Substitutions in a nanobody against a rhodanese-related sulfurtransferase

The starting design is a 113-residue nanobody set against a patch of strand, loop and helix on a rhodanese-related sulfurtransferase from Owenweeksia hongkongensis.

Target: MFRLTKNKITLKIYNMKKLVYLMFPMLVFMASCGAQSTGDKDVTVAEAREMIKDDKVVIIDVRTPEEYEKGHLEGATLINFFGDDFDQKIAELPKDQEYLVYCHSGNRSGKAVKKMEEAGFTNTHNMTGGWSSWSAEVESKK

Starting design: QVQLQESGGGLVQPGGSLRLSCAASGTISNLIFMGWYRQAPGKERELVASILSGRVTHYAESVEGRFTISRDNVKNTLYLQMNSLKPEDTAMYYCRDIISSSWGQGTQVTVSS

The two are predicted to dock like this:
């Protein structure tokens, strides 16, 4: 039996986990609770744009400082995937917080999300296409 | 280089309150991933509270509902309001900027009858 905190997790997980508690018989015990709380999936640029309208999503740019200075998603915090302290910085972050993780093309950030999942993170999303696709969409709308 | 200086620790009775401050100075910084850690005698340093992106807060289960982390962006100061203090809260408290990997020097909190 898990009780999630009402302030920082309930907004997203609350809606996804209600069905588990109605299934007091063990038949579907696993279906709603665990799967709904582990939303680690890739997202497209379009999905990411909708996601970040929620100001509780934390955006992590895993590119180099030089790439970040040239342009990045608004509100993104830089944690360089190739930095010597990447693993240490990630280990200090809350594991059940929702993260959007991106790099230039999705490759580094796919590896970053994999490391985060191995470290016990339960709600991380790799933005496929990365900054390359994000910035191309902005340019096409002009 | 970010420099962090904690203050506001002291001796209080159980049930009392303290407000810790962490003044940040040094290089220009987006101090948007910050936290308070504590280390009790004979224990490892543990996360108490964090504030991500300047707004998203998290708390260790042992302090949730009693402690509040906040930041004053004008003063570039991180706070930890500690209410309903217990003897188990006795520790050296440290401020940390996760992005620059900077630590403060610590401020002692002692809760004893």
């Amino acid at each position: 039996m898990f009780r999630l905190t009402k302030n920082k997790i309930t907004l997203k997980i609350y809606n996804m986990k209600k069905l588990v508690y109605l299934m007091f018989p063990m038949l579907v015990f696993m279906a709603s609770c665990g799967a709904q709380s582990t939303g680690d999936k890739d997202v497209t640029v379009a999905e990411a744009r909708e996601m970040i309208k929620d100001d509780k999503v934390v955006i992590i740019d895993v590119r180099t400082p030089e790439e970040y200075e040239k342009g990045h998603l608004e509100g993104a915090t830089l944690i360089n995937f190739f930095g010597d302290d990447f693993d240490q910085k990630i280990a200090e972050l809350p594991k059940d917080q929702e993260y959007l993780v991106y790099c230039h093309s999705g490759n580094r950030s796919g590896k970053a999300v994999k490391k985060m999942e191995e470290a016990g993170f339960t709600n991380t999303h790799n933005m496929t296409g990365g900054w390359s696709s994000w910035s191309a969409e902005v340019e096409s709308k002009k | 280089q970010v420099q962090l200086q904690e203050s506001g620790g002291g001796l209080v009775q159980p049930g009392g309150s303290l407000r810790l401050s962490c003044a940040a100075s040094g290089t220009i910084s987006n101090l948007i991933f910050m936290g308070w850690y504590r280390q009790a005698p004979g224990k490892e340093r543990e996360l108490v509270a964090s504030i991500l992106s300047g707004r998203v807060t998290h708390y260790a289960e042992s302090v949730e509902g009693r402690f509040t982390i906040s930041r004053d962006n004008v003063k570039n100061t991180l706070y930890l309001q500690m209410n309903s203090l217990k003897p188990e809260d006795t520790a050296m408290y440290y401020c940390r900027d996760i992005i620059s990997s900077s630590w403060g020097q610590g401020t002692q909190v002692t809760v004893s009858s």

All structures and binding effects here are computed predictions, not laboratory measurements. Residues are numbered sequentially along each chain, without an antibody scheme.

In the binder's CDR1, I32 rests on target T77, while F33 lies against target V58, T77, I79 and L93. In CDR2, L52 touches target V58 and P94, V56 touches target V58, R55 hydrogen-bonds to the backbone of target D55, and H58 meets target P94 and Q97. In CDR3, R96 forms a salt bridge with target E92, I98 leans on target K89 and E92, and I99 covers target T77 and I79 while making a backbone hydrogen bond to K89. Framework residue Y37 hydrogen-bonds to target E92.

Each variant is built on the incumbent, the best design so far, and compared with it.

1. Q: With I32N/I99P, does the binder become less sticky toward the target? A: Yes, it is predicted to be less sticky. Binder N32 only grazes target T77 and its surroundings, and P99 keeps the backbone hydrogen bond to target K89 but leaves T77 and I79. The binder shifts, and its S53 gains hydrogen bonds to the target backbone. Lost packing may outweigh these, though neither substitution can be singled out. The starting design stays.

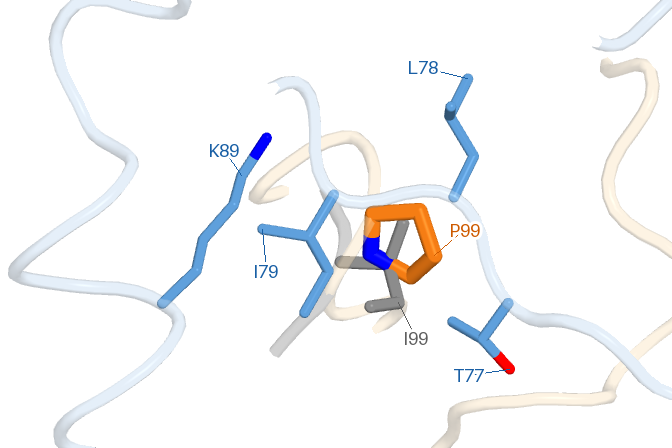
I99P beside target T77, I79 and K89, with the old side chain gray, the new one orange and target residues blue. Here and below, any dashes link polar atoms that lie close in one sampled model; the discussion ignores those that don't recur across predictions.

2. Q: How would I99P alone change the interaction? A: It is predicted to weaken it. The backbone hydrogen bond to target K89 survives, but packing against target T77 and I79 disappears, and binder I98 comes off target E92. Proline's compact ring probably cannot cover the surface that isoleucine reaches.

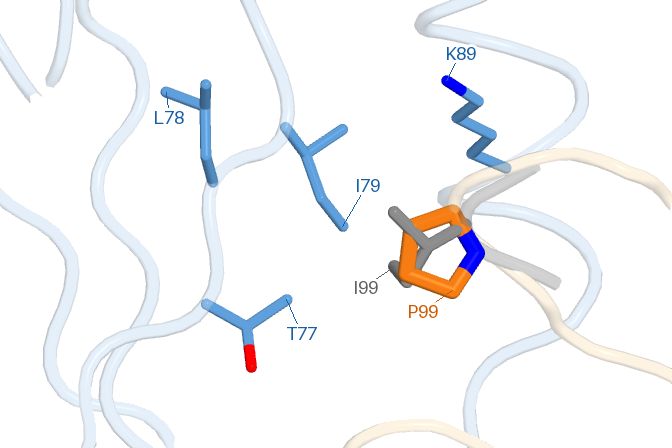
I99P with target T77, L78, I79 and K89.

3. Q: The claim is that L52W binds better than the incumbent. Agree or disagree? A: Disagree; modelled binding is far worse. Leucine sits on target V58 and P94, whereas tryptophan keeps V58, turns toward I59 and G75 and hydrogen-bonds to T77. The binder moves, parting its F33 from target T77 and its Y37 from target E92. The large ring seems to fit only at the expense of other contacts.

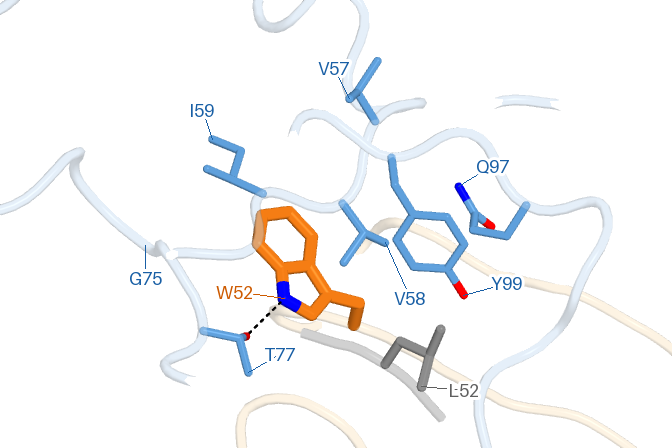
L52W among target V58, I59, G75 and T77.

4. Q: Is I32N/G54F worse at binding than the incumbent? A: No, it is predicted to be better. Binder N32 still rests on target T77 and adds a hydrogen bond, an amide being a natural partner for threonine. Binder F54 finds no stable contact. As the binder resettles, its F33 reaches target I60, and its R55 swaps a backbone hydrogen bond for a salt bridge with target D55. Neither substitution can take the credit alone, and both pass into the new incumbent.

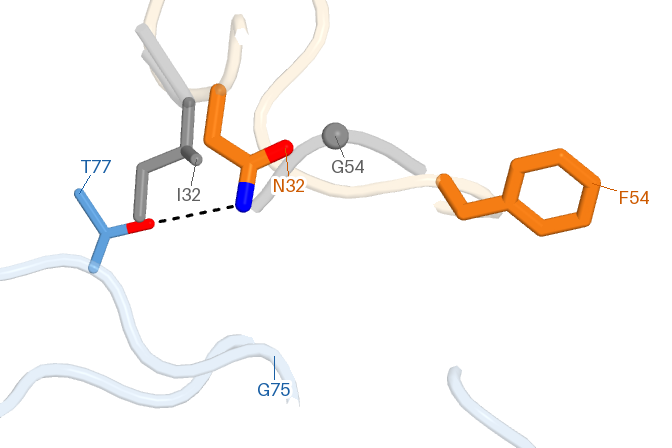
I32N/G54F near target G75 and T77, with the old binder laid onto the new pose.

5. Q: If the incumbent acquires F33I/I98L, which way does binding move? A: Far downward, the model predicts. Binder I33 retains target T77 and L93 but gives up V58, I60 and I79, while L98 touches target K89 and E92 as isoleucine does. The pose changes and hydrogen bonds to target T77 and Q97 break. Losing the ring over this hydrophobic patch is the likelier cause, though the pairing leaves that open.

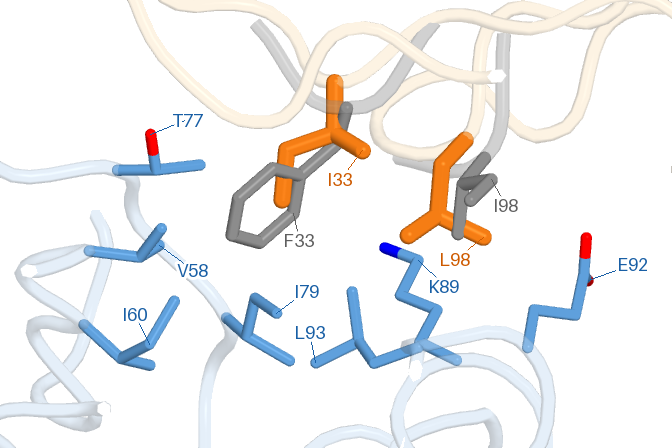
F33I/I98L with target V58, I60, I79, K89 and E92.

6. Q: Can I order L52D/I98V without worrying about losing binding? A: No, predicted binding drops sharply. The variant cannot be placed reliably on the target, so its contacts are unknown. Aspartate would bring a charge to the nonpolar surface of target V58 and P94, and valine would offer less side chain to target K89 and E92. Either could plausibly hurt.

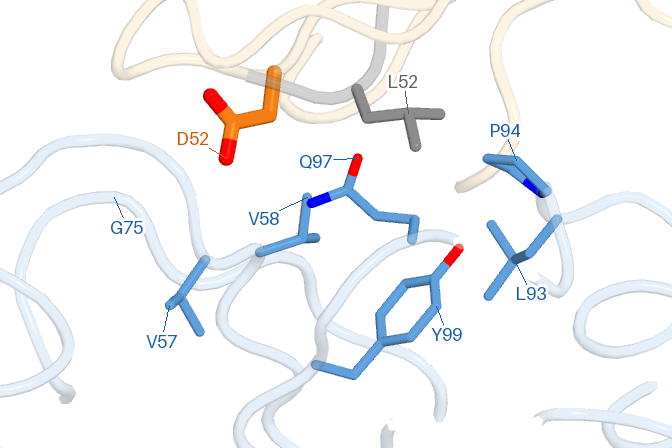
L52D with target V58, L93, P94 and Q97.

7. Q: Does F33P make the binder less sticky? A: Yes, far less sticky in the prediction. Proline touches target T77 and L93 but misses V58, I60 and I79. The binder slides so that its L31 meets target G75 and T77, while its N32 loses the hydrogen bond to T77 and its R55 loses the salt bridge. This single substitution suggests that the phenyl ring anchors the pose.

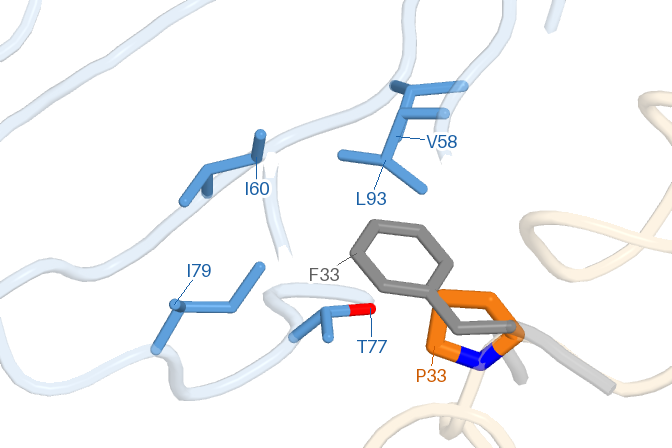
F33P facing target V58, I60, T77, I79 and L93.

8. Q: How would F33W change the interaction? A: It is expected to weaken it. Tryptophan keeps target T77, I79 and L93 but exchanges V58 and I60 on the strand for K89 and E92 on the helix. In the altered pose, binder V56 leaves target K56 and V58, and binder H58 leaves target P94. An aromatic ring is apparently not enough; its size and shape seem to matter too.

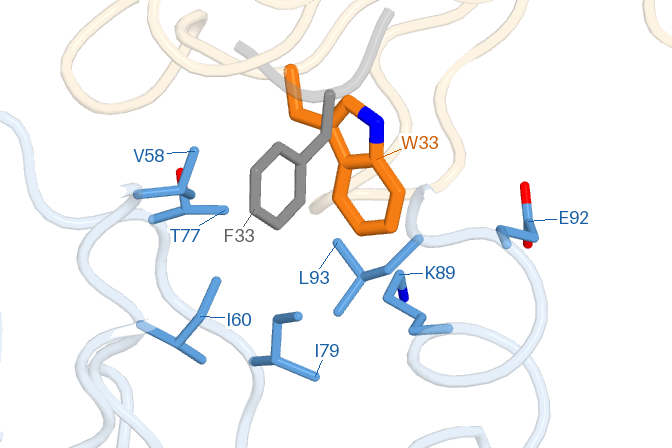
F33W with target V58, I60, I79, K89 and E92.

9. Q: Someone claims that H58V/R96N outbinds the incumbent. Agree or disagree? A: Disagree; computed binding is far worse. Valine at binder position 58 still touches target P94 but cannot replace histidine's hydrogen bond to target Q97. The short, neutral N96 loses the salt bridge with target E92 and finds no other partner. The binder also shifts. Both polar losses may contribute, in unknown shares.

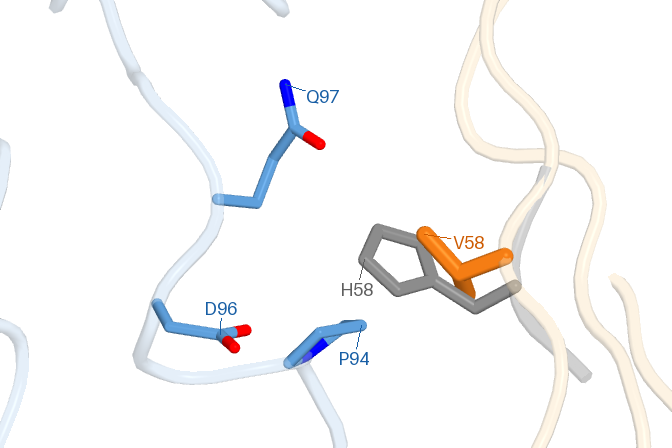
H58V beside target P94, D96 and Q97.

10. Q: Is F33L/R96I a worse binder than the incumbent? A: Yes, it is predicted to be far worse. Binder L33 holds only target T77 out of the patch that phenylalanine covers. Binder I96 touches target E92 but has no charge to pair with it. The binder moves, and its I99 slips off target I79. The cost probably reflects lost hydrophobic cover, the lost salt bridge, or both.

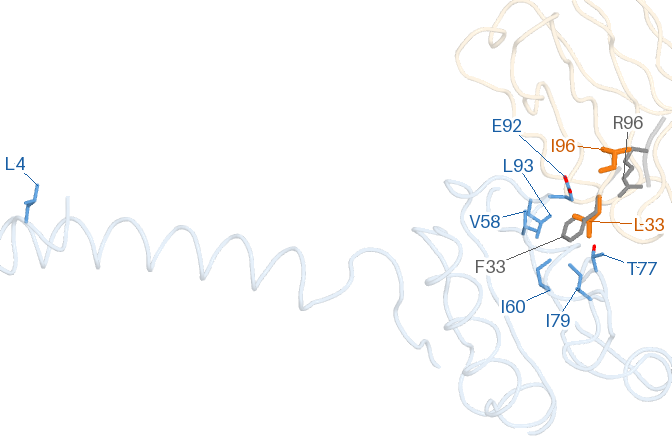
F33L/R96I with target V58, T77, I79, E92 and L93.

11. Q: Suppose the incumbent acquires I99M: where does binding go? A: Downward, according to the model. Methionine preserves the packing on target T77 and I79 and the backbone hydrogen bond to K89, and it adds packing on K89. The contacts do not explain the decline. One possibility is that a flexible side chain costs more to hold still than branched isoleucine.

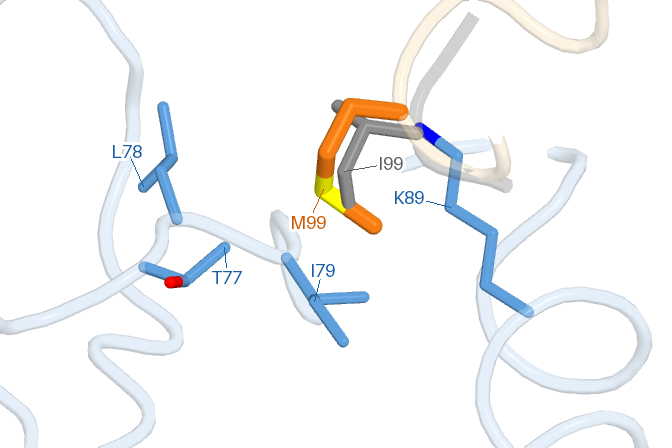
I99M next to target T77, L78, I79 and K89.

12. Q: Could I order L52I/V56I and count on keeping binding? A: No, a large drop is predicted. Binder I52 keeps target V58 but loses P94, and binder I56 keeps target Q97 but loses K56 and V58. The accompanying shift pulls binder F33 off target I60 and I79. Both substitutions preserve hydrophobicity, so this part of CDR2 appears sensitive to shape.

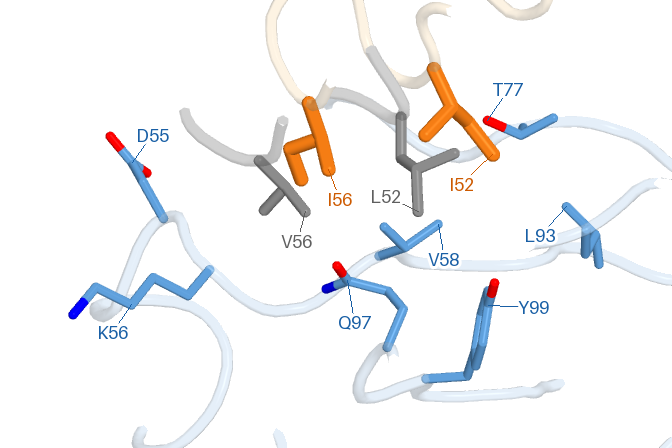
L52I/V56I near target K56, V58 and Q97.

13. Q: With F33P/Y59F, is the binder less sticky? A: Yes, it is modelled as far less sticky. Binder P33 again abandons target V58, I60 and I79, and the pose moves. Binder position 59 has no lasting target contact as either tyrosine or phenylalanine. Since F33P alone also gives a large predicted loss, it is probably enough to account for this one.

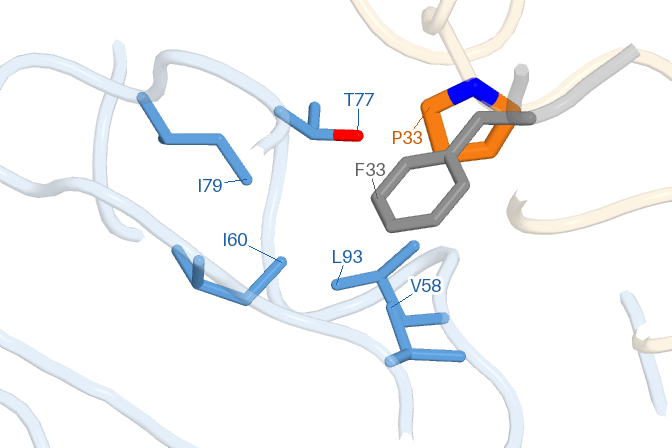
F33P with target V58, I60, T77, I79 and L93.

14. Q: What would V56T do to the interaction? A: It is predicted to weaken it greatly. Valine touches target K56, V58 and Q97, while threonine retains only V58. Binder L52 picks up target Q97, but binder H58 loses its hydrogen bond there. Threonine is close to valine in shape, so replacing a methyl group with a hydroxyl may be what unsettles this spot.

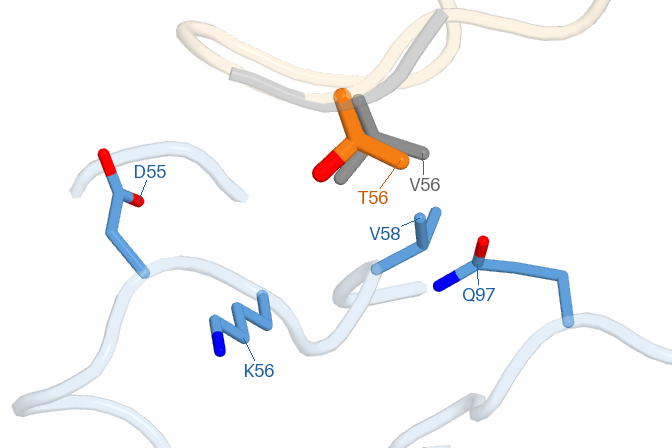
V56T beside target K56, V58 and Q97.

15. Q: The claim is that L52F/I99Q beats the incumbent. Agree or disagree? A: Disagree; predicted binding is far worse. Binder F52 meets target V58 and P94 as leucine does. Binder Q99 keeps the backbone bond to target K89 but leaves T77 and I79 for L78, hydrogen-bonding to its backbone. The pose shifts and binder N32 loses its bond to target T77. Lost nonpolar packing at 99 and added bulk at 52 are both possible causes.

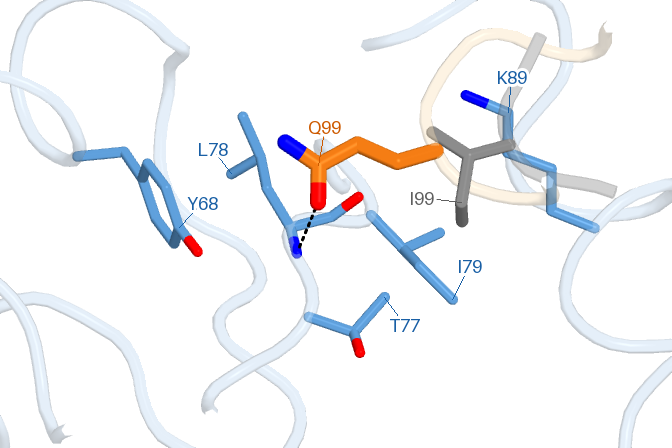
I99Q with target T77, L78, I79 and K89.

16. Q: Is R55N worse at binding than the incumbent? A: No, it is computed to be better. Asparagine gives up arginine's salt bridge with target D55 and makes no persistent contact itself. However, binder S53 gains a hydrogen bond to target T77 and binder F54 settles on target D55, although binder V56 leaves target K56. Removing the long arginine may let its neighbours sit more favorably. R55N joins I32N/G54F in the incumbent.

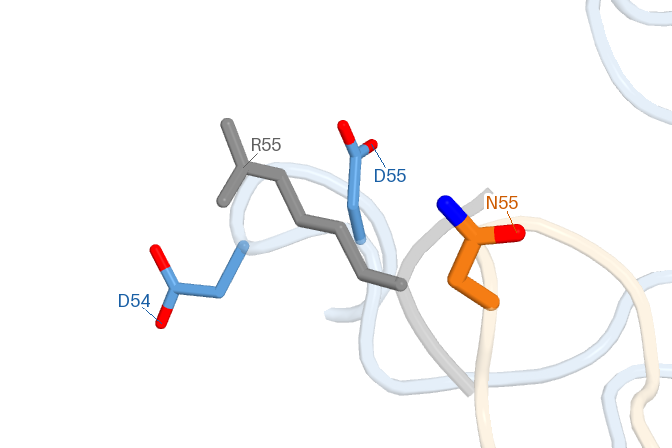
R55N near target D54 and D55.

17. Q: If the incumbent acquires L52T, in which direction does binding move? A: Steeply downward, in the prediction. Threonine touches target V58 but no longer P94. Binder L47 takes up that contact, yet the binder loses the hydrogen bonds from its N32 and Y37, and its F33 leaves target I79. A small polar side chain seems a poor substitute for leucine on this nonpolar surface.

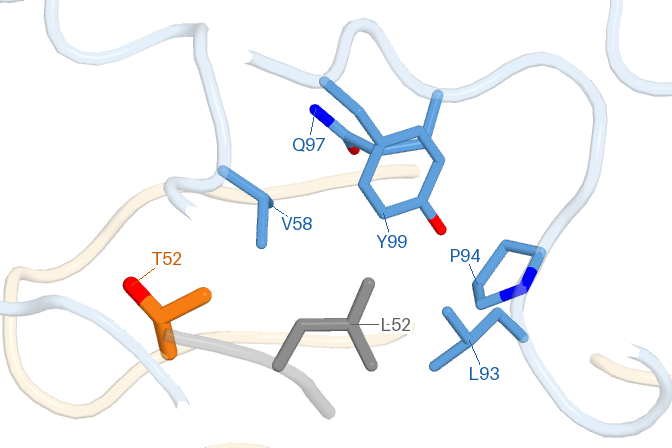
L52T with target V58, L93 and P94.

18. Q: Can I order I99P on this incumbent without risking binding? A: No, binding is expected to drop. Proline again keeps the backbone hydrogen bond to target K89 while uncovering T77 and I79. Binder S101 gains a hydrogen bond to target D85, but binder H58 parts from target Q97. Isoleucine's packing appears to matter in this background too, and the incumbent stays.

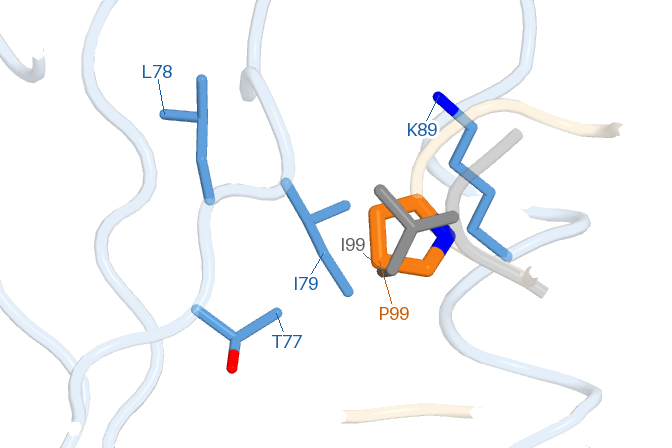
I99P alongside target T77, L78, I79 and K89.

The best design overall is I32N/G54F/R55N. It is predicted to bind far better than the starting design, and its interface is modelled with confidence.

Final design: QVQLQESGGGLVQPGGSLRLSCAASGTISNLNFMGWYRQAPGKERELVASILSFNVTHYAESVEGRFTISRDNVKNTLYLQMNSLKPEDTAMYYCRDIISSSWGQGTQVTVSS

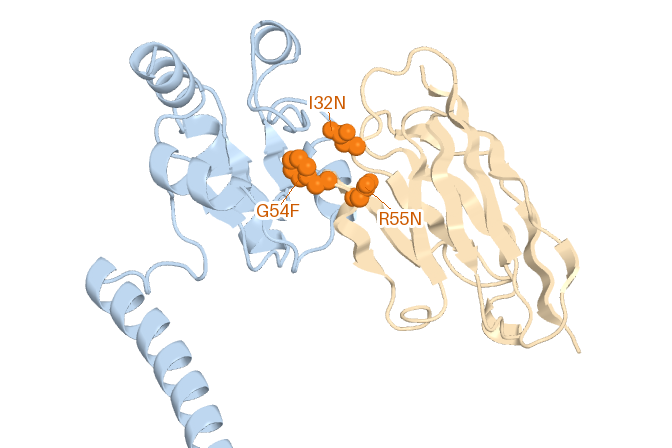
The whole final complex, with the target pale blue, the binder pale orange and the side chains of I32N/G54F/R55N as orange spheres.

Against this target, the predictions favor closely fitted nonpolar side chains at the center of the interface. Binder position 33 does best with phenylalanine over target V58, T77, I79 and L93, position 52 with leucine spanning target V58 and P94, and position 99 with isoleucine on target T77 and I79. Every variant that replaces one of these fares worse, whether the newcomer is smaller, larger or more polar. Valine is also preferred to threonine at binder position 56.

Around that center, the favored design pairs binder R96 and Y37 with target E92, binder H58 with target Q97, and binder N32 and S53 with target T77, while binder I98 lies on the helix. These roles rest on modelled contacts and paired substitutions, so their separate worth is less certain. At binder position 55, neutral asparagine is preferred to arginine when F54 sits beside it, and that ring ends up against target D55, I59 and G75.

The predictions argue against proline at binder positions 33 and 99, tryptophan at 33 and 52, and threonine at 52 and 56. They also discourage trading central packing for a new hydrogen bond at the edge.